The target is alpha-D-glucose-1-phosphate phosphatase YihX from Planctomycetota.

Target sequence: MTTSFLYFDLGNVLLKFNNERAIRQVADLTGADHDQLAALMAGEREQDGLQWRFEAGEFSDDEFFEIVCREFSIAPDRAAFEVAASDMFEPIAESFALIPQLKAAGHRLGILSNTNAIHWRFLLDGRFAVLNDQFAEYVTSFDAQSMKPDRRIYDVAIEQAGVPASEVFFVDDKLVNVEGALAAGLDAVQYIGHEQLLFDLAARGIEVPC

Starting minibinder sequence: SDNLTPEEQAARDRHVVAHFLRMLARFEQYVNSLGNPKIKEKFDVLKAEALRKVKDPAQFHKDLPQIVRDFVAILH

This is the structural model for those sequences.
Amino acid sequence: MTTSFLYFDLGNVLLKFNNERAIRQVADLTGADHDQLAALMAGEREQDGLQWRFEAGEFSDDEFFEIVCREFSIAPDRAAFEVAASDMFEPIAESFALIPQLKAAGHRLGILSNTNAIHWRFLLDGRFAVLNDQFAEYVTSFDAQSMKPDRRIYDVAIEQAGVPASEVFFVDDKLVNVEGALAAGLDAVQYIGHEQLLFDLAARGIEVPC
Amino acid sequence: SDNLTPEEQAARDRHVVAHFLRMLARFEQYVNSLGNPKIKEKFDVLKAEALRKVKDPAQFHKDLPQIVRDFVAILH
């Protein structure tokens, strides 16, 4: 079995994130009621919430902003809103250190993420240089209009990698997303920690410098 | 954080053991493919030790970072 391309999830693999912090920051900026904002974003069930639908590509970032503004009768500065909604990510230091090592060893890398255009703009604006500099391919749910574990986002990832599906490796902290990747023909493992990931990579003949 | 109940923590510990054992099997296939008897001898010692330790999932989970580092190190 040959591995020719490696995809990484963002959340809980490369970055920690705190949606509650984002909700609080937006509420503080706008005066919108915190609990009502949280309820709008989360929905009664996850896939009913505004965040899920936004990440699925159901509407644009302009439409998302308009929906939130109309719902709460607010008119914040757009750029300030985007920062408040996004400034809740923190690098996982070992993961950020691993990525350049894999690239330096000659591996082709990608990101495969359920995310939205507002977060994506924030994350790729240069503040986390590893995300800009080290990846050959980016696959996001809002652009593909497909959320993990739906088959189509994995088909997009395979096409962008340009290699057979069985040569594409994927790591994600959510088991359902790993299972979706396996069903699509990718090789995949669940992320349960940095040292275990090094072992899982070594099991595929992928070693990184000490 | 200690947000997990004792039952949830025990389930987490067992999940980690199950993941490790699946990857150990794959790592063994890789080691065997190298055709290097010295690496295989080191692997067999570590495998026997790990299989004893998995019988205590909570302690295994605490030891996991060092256990996997030791396995990776045999390749060097």
């Amino acid at each position: 079995m040959t591995t020719s391309f490696l995809y990484f999830d963002l959340g809980n693999v490369l970055l920690k994130f705190n949606n509650e912090r984002a909700i609080r920051q937006v509420a503080d900026l706008t005066g919108a009621d915190h609990d009502q904002l949280a309820a709008l974003m989360a929905g009664e069930r996850e896939q009913d919430g505004l965040q899920w639908r936004f990440e699925a590509g159901e509407f644009s970032d302009d439409e998302f902003f308009e929906i939130v503004c109309r719902e709460f009768s607010i008119a914040p500065d757009r750029a300030a809103f985007e920062v408040a909604a996004s400034d809740m990510f923190e690098p996982i230091a070992e993961s950020f250190a691993l990525i350049p090592q894999l690239k330096a060893a000659g591996h082709r890398l990608g990101i495969l993420s359920n995310t939205n255009a507002i977060h994506w703009r924030f994350l790729l604006d240069g503040r986390f240089a590893v995300l800009n500099d080290q990846f050959a391919e980016y696959v996001t749910s809002f652009d593909a209009q497909s959320m993990k574990p739906d088959r189509r986002i994995y088909d997009v990832a395979i096409e962008q990698a340009g290699v057979p599906a069985s040569e594409v490796f994927f790591v994600d902290d959510k088991l359902v997303n790993v299972e979706g990747a396996l069903a699509a023909g990718l090789d995949a493992v669940q992320y349960i920690g940095h040292e275990q990931l090094l072992f899982d990579l070594a099991a595929r003949g992928i070693e990184v410098p000490c | 954080s200690d947000n997990l109940t004792p039952e949830e923590q025990a389930a987490r510990d067992r999940h980690v053991v199950a993941h490790f054992l699946r990857m150990l099997a794959r790592f063994e296939q890789y080691v065997n493919s190298l055709g290097n008897p010295k690496i295989k001898e080191k692997f067999d010692v570590l495998k026997a030790e790990a299989l004893r330790k998995v019988k205590d999932p909570a302690q295994f989970h605490k030891d996991l970072p060092q256990i996997v580092r030791d396995f990776v190190a045999i390749l060097h």

Every structure here, and every gain, loss or neutral effect, is computed rather than measured.

Q: What happens when the binder takes R to D at position 12, V to I at 16, A to E at 18 and R to V at 26?

A: Predicted affinity is lower, so the start remains the working design. All four sit in helix 1, where positions 12 and 18 make no steady target contact and I16 still meets the target's I192. V26 keeps the target's A203 but gives up arginine's salt bridge to D187, a possible cost that this round cannot isolate.

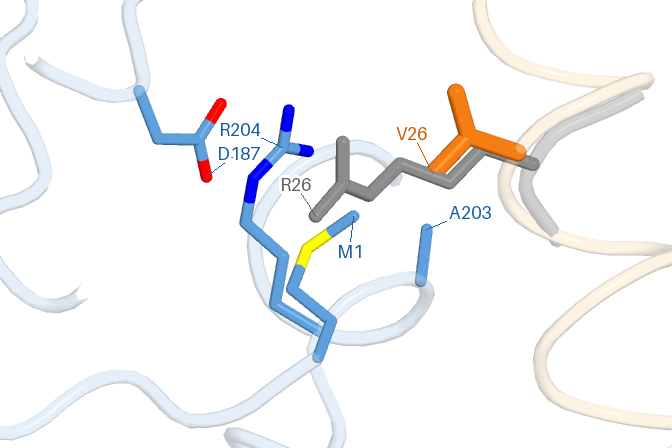
R to V at position 26 near the target's D187, A203 and R204, with the old side chain gray, the new one orange and target residues blue. Here and below, any dashes link polar atoms that lie close in one sampled model; the discussion ignores those that don't recur across predictions.

Q: How does Y to H at position 30 fare?

A: Predicted binding is improved, and H30 joins the working design. Both rings rest against the target's A203 and G205 from helix 1. The smaller histidine may fit more comfortably, though the contacts do not explain the gain.

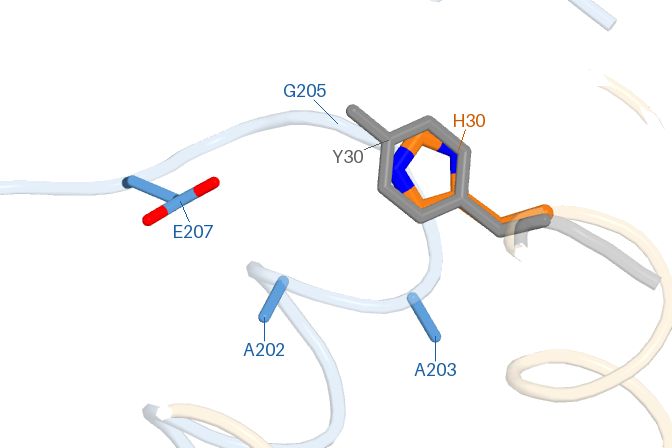
Y to H at position 30, beside the target's A203 and G205.

Q: What about H to Q at position 19, V to K at 68, F to Y at 71 and L to K at 75?

A: The set is computed to be strongly unfavorable and is dropped. The binder can no longer be placed reliably on the target. Previously, H19 hydrogen-bonded to the target's D200, while in helix 3, V68 and F71 covered the target's F199 and L75 met its E207. Adding charge and polarity around F199 plausibly hurts, but no single mutation can be blamed.

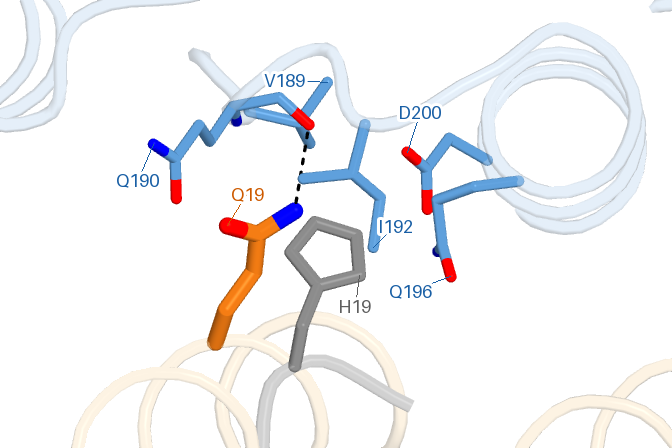
H to Q at position 19, with the target's Q190, I192, Q196 and D200.

Q: What does F to L at position 27 do?

A: It is expected to reduce affinity, so F27 stays. Leucine reaches the same target residues from helix 1, namely F199, A202 and A203, but probably covers them less fully than an aromatic ring. Farther away, the binder's H15 loses its hydrogen bond to the target's Q190.

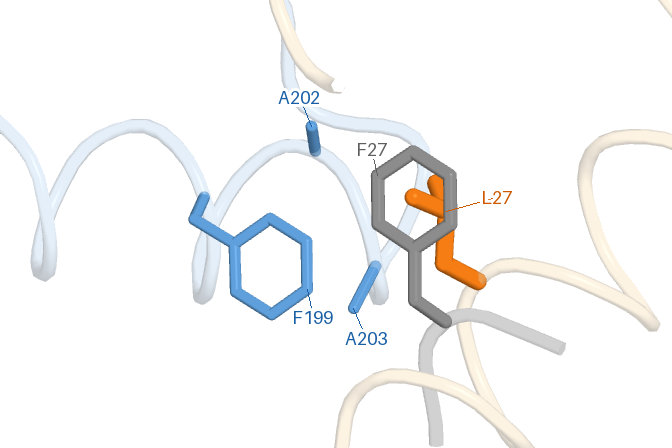
F to L at position 27, facing the target's F199, A202 and A203.

Q: And H to T at position 15?

A: Predicted affinity is much lower, and H15 is kept. This helix 1 histidine hydrogen-bonds to Q190 in a target strand, whereas threonine only grazes it. Threonine can form hydrogen bonds too, so the likely problem is reach.

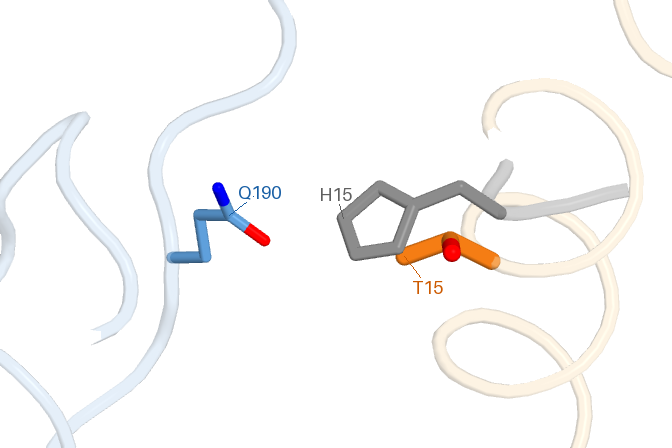
H to T at position 15, with the target's Q190.

Q: What comes of R to A at position 12, M to Y at 23, P to I at 65 and V to S at 68?

A: Predicted binding is reduced, and none is carried forward. Y23 meets the target's R204 but loses methionine's contacts with F199 and D200, and S68 also lets go of F199. I65 adds the target's G193, while A12 has no steady partner. Uncovering F199 is a reasonable suspect for the combined loss.

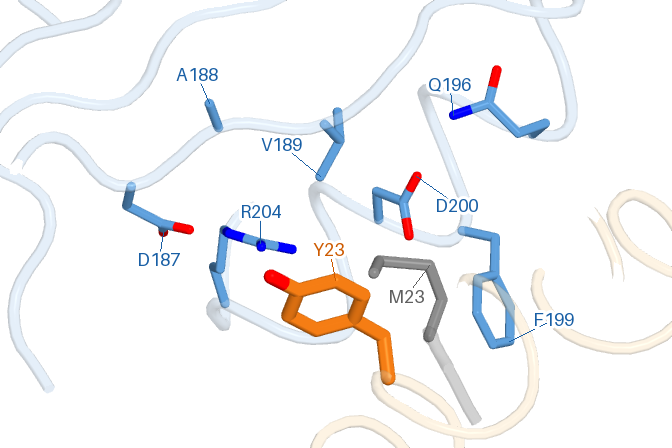
M to Y at position 23, among the target's V189, F199, D200 and R204.

Q: How does P to D at position 65 turn out?

A: Predicted affinity is much higher, and D65 enters the working design. Like proline, this helix 3 aspartate lies against the target's E195, and the binder's V68 now touches the target's Q196. Neighboring negative charges would normally repel, so the contacts offer little explanation. One possibility is that aspartate suits the local helix geometry.

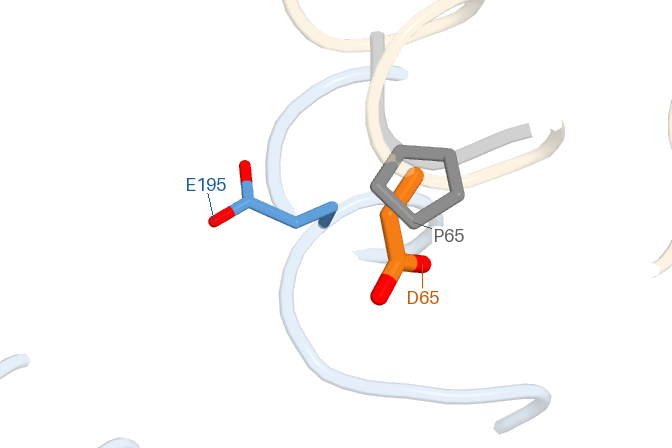
P to D at position 65, next to the target's E195.

Q: What is the effect of V to I at position 68?

A: The mutation is computed to be very unfavorable, so V68 stays. Isoleucine touches the same target residues, E195, Q196 and F199, while the binder's V72 loses the target's A202. In a snug site, even an extra carbon might push helix 3 out of position.

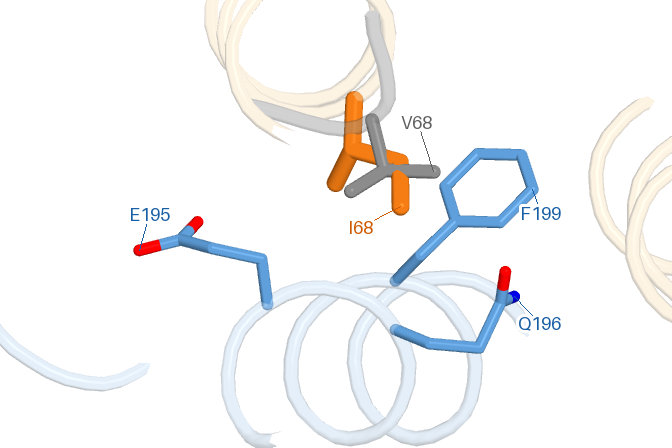
V to I at position 68, against the target's E195, Q196 and F199.

Q: What follows from F to E at position 27?

A: Predicted binding is sharply reduced, and F27 is retained. No dependable bound arrangement emerges. Glutamate would bring a charge to the nonpolar target patch of F199, A202 and A203. Together with the leucine result, this suggests a preference for a large hydrophobic side chain.

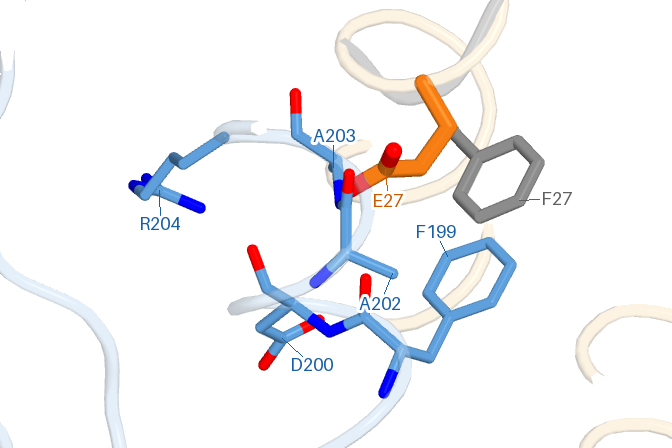
F to E at position 27, overlaid on the earlier design's pose near the target's F199, A202 and A203.

Q: How about H to S at position 19, R to W at 26, H to E at 30 and V to Q at 68?

A: These are expected to reduce affinity greatly and are set aside. The modelled complex is too uncertain to assign new contacts. The set replaces the binder's partners for the target's D200, D187 and A203, and puts a longer, polar residue at the sensitive position 68. Any of these could contribute.

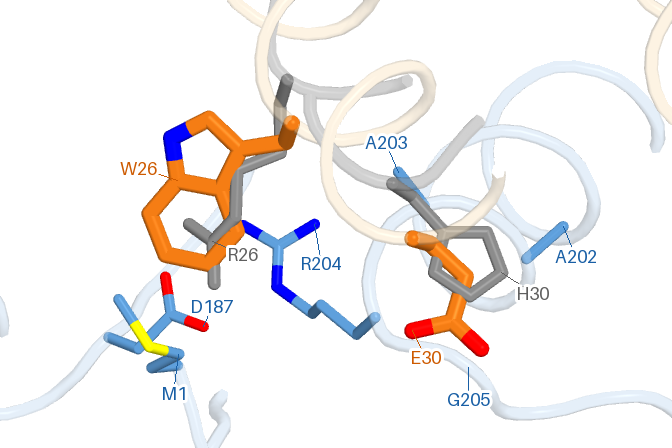
R to W at position 26 and H to E at 30, with the target's D187, A203, R204 and G205.

Q: What happens with F to L at position 20, L to P at 24, R to Y at 26 and L to H at 64?

A: Predicted affinity is far lower, with no trustworthy placement of the binder, and the working design stands. F20 had pressed against the target's F199, while L24 and L64 only brushed the target. Proline lacks the backbone hydrogen that a helix relies on, so P24 may distort helix 1, although its effect is not isolated.

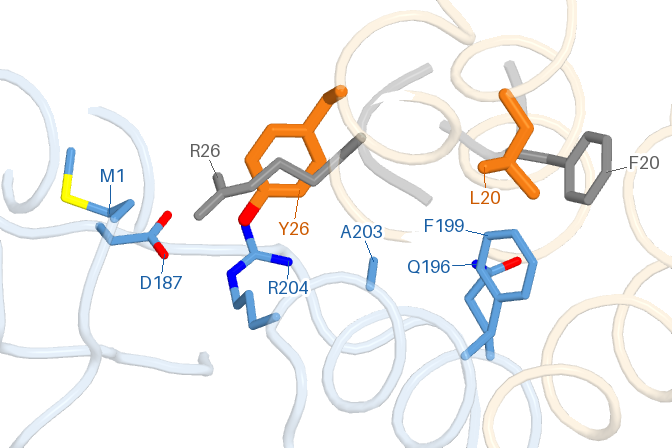
R to Y at position 26 and F to L at 20, overlaid on the earlier design's pose with the target's D187, F199 and R204.

Q: Where does V to T at position 68 lead?

A: Predicted binding is greatly reduced, and valine stays. Threonine keeps the target's E195 and F199 and hydrogen-bonds to Q196, but the binder's H19 loses its bond to the target's D200. Since threonine is about valine's size, the likely cost is burying a hydroxyl beside F199. Position 68 appears sensitive to both bulk and polarity.

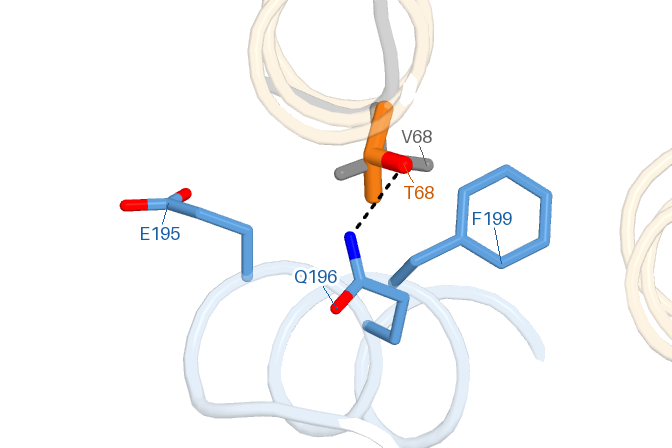
V to T at position 68, with the target's E195, Q196 and F199.

Q: What does H to Y at position 19 do?

A: Predicted binding is essentially unchanged, and the mutation is not adopted. Tyrosine trades histidine's hydrogen bond to the target's D200 for a bond to the Q190 backbone, and touches V189 in place of Q196. These exchanges may roughly cancel.

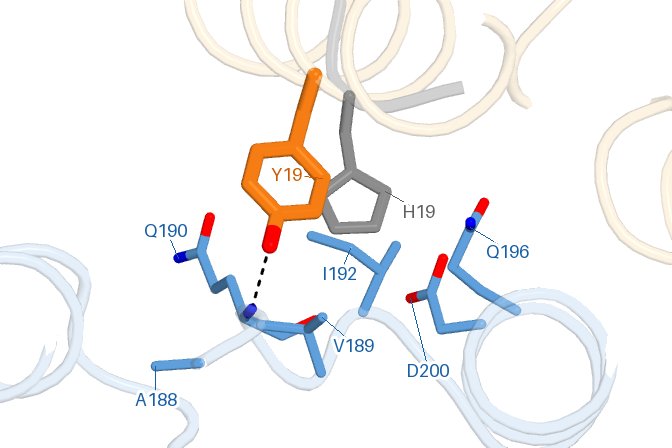
H to Y at position 19, near the target's V189, Q190, I192 and D200.

Q: And R to I at position 26?

A: The mutation is computed to be about neutral, so the working design keeps R26. Isoleucine retains the target's A203, losing both the salt bridge to D187 and the closeness to positively charged R204. Arginine's attraction may have been offset by repulsion, which also weakens the salt bridge explanation for the first round.

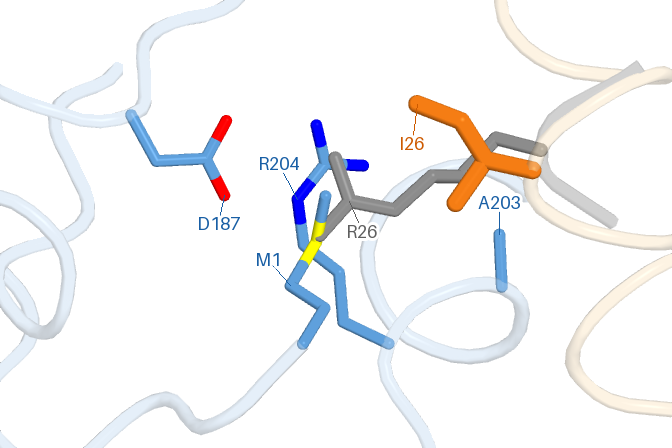
R to I at position 26, beside the target's D187, A203 and R204.

Q: How does D to R at position 65 fare?

A: Predicted affinity is much lower, and D65 remains. Arginine forms salt bridges with the target's E94 and E195, yet the binder's V68 and V72 lose the target's Q196 and F199, respectively. Close seating of helix 3 may matter more here than pairing charges.

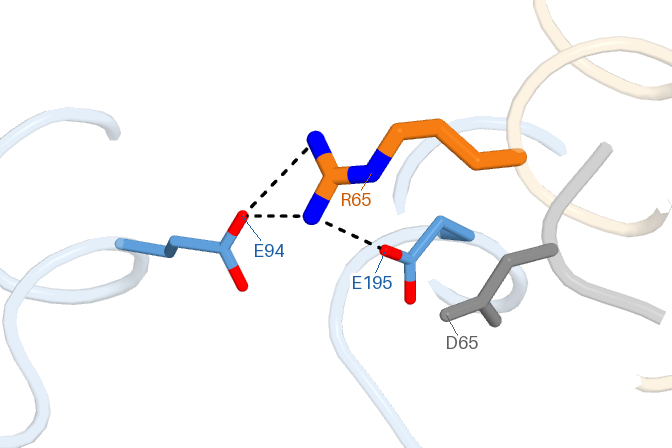
D to R at position 65, with the target's E94 and E195.

Q: What comes of R to Y at position 12, H to N at 19, M to Q at 23 and R to L at 26?

A: Together they are expected to enhance affinity, and all four join the working design. Q23 keeps methionine's contacts with the target's F199 and D200 and adds a hydrogen bond to R204. L26 meets the target's M1 and removes a positive charge near R204. Y12 and N19 only skim the target, and the bond from position 19 to D200 is gone. A better match around R204 is plausible, but the credit belongs to the group.

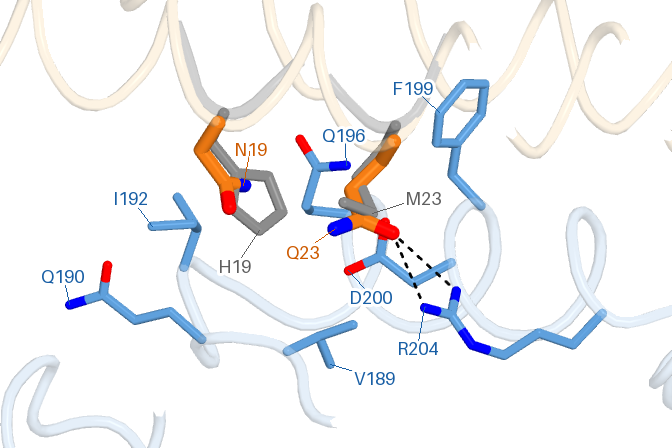
M to Q at position 23 and H to N at 19, with the target's Q190, F199, D200 and R204.

Q: What about Y to W at position 12, L to H at 24, L to A at 64 and L to M at 75?

A: Predicted binding is reduced, and the set is left out. W12 settles against the target's I192 and M75 keeps its E207, while A64 loses leucine's faint contacts. H24 puts a more polar ring against the target's F199, which may contribute, though the contacts give no clear cause.

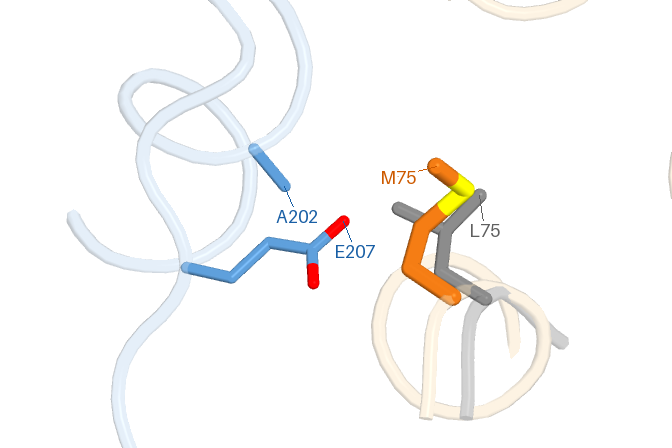
L to M at position 75, near the target's A202 and E207.

The best design overall carries Y12, N19, Q23, L26, H30 and D65, and its predicted affinity is much higher than that of the start.

Final sequence: SDNLTPEEQAAYDRHVVANFLRQLALFEQHVNSLGNPKIKEKFDVLKAEALRKVKDPAQFHKDLDQIVRDFVAILH

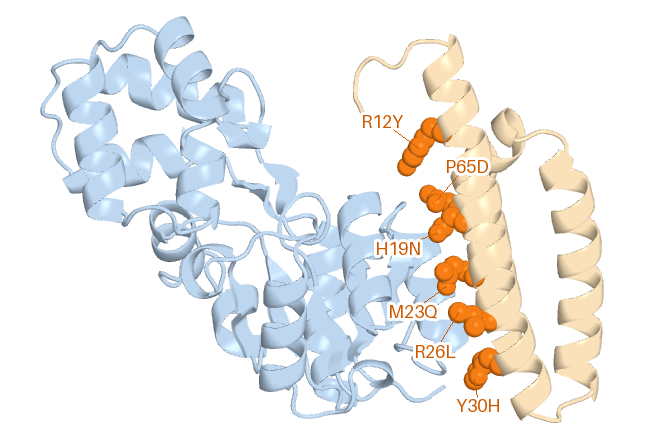
The final complex, with the target pale blue, the binder pale orange and side chains that differ from the start as orange spheres.

The predictions favor a binder that surrounds the target's F199 with hydrophobic side chains: F20, L24 and F27 from helix 1, and V68, F71 and V72 from helix 3. Among the residues tried, position 27 does best with an aromatic ring and position 68 with small, nonpolar valine.

Around that core, they favor H15 reaching the target's Q190, histidine over tyrosine at 30, and aspartate over proline or arginine at 65. In the final model, Q23 bonds to the target's R204 and R69 pairs with its E195, though neither was tested alone. Positions 19 and 26 are more forgiving.

The predictions argue against shrinking or charging position 27, adding bulk or polarity at 68, and shortening 15. They also caution against accepting a new hydrogen bond or salt bridge at the expense of the nonpolar fit around the target's F199.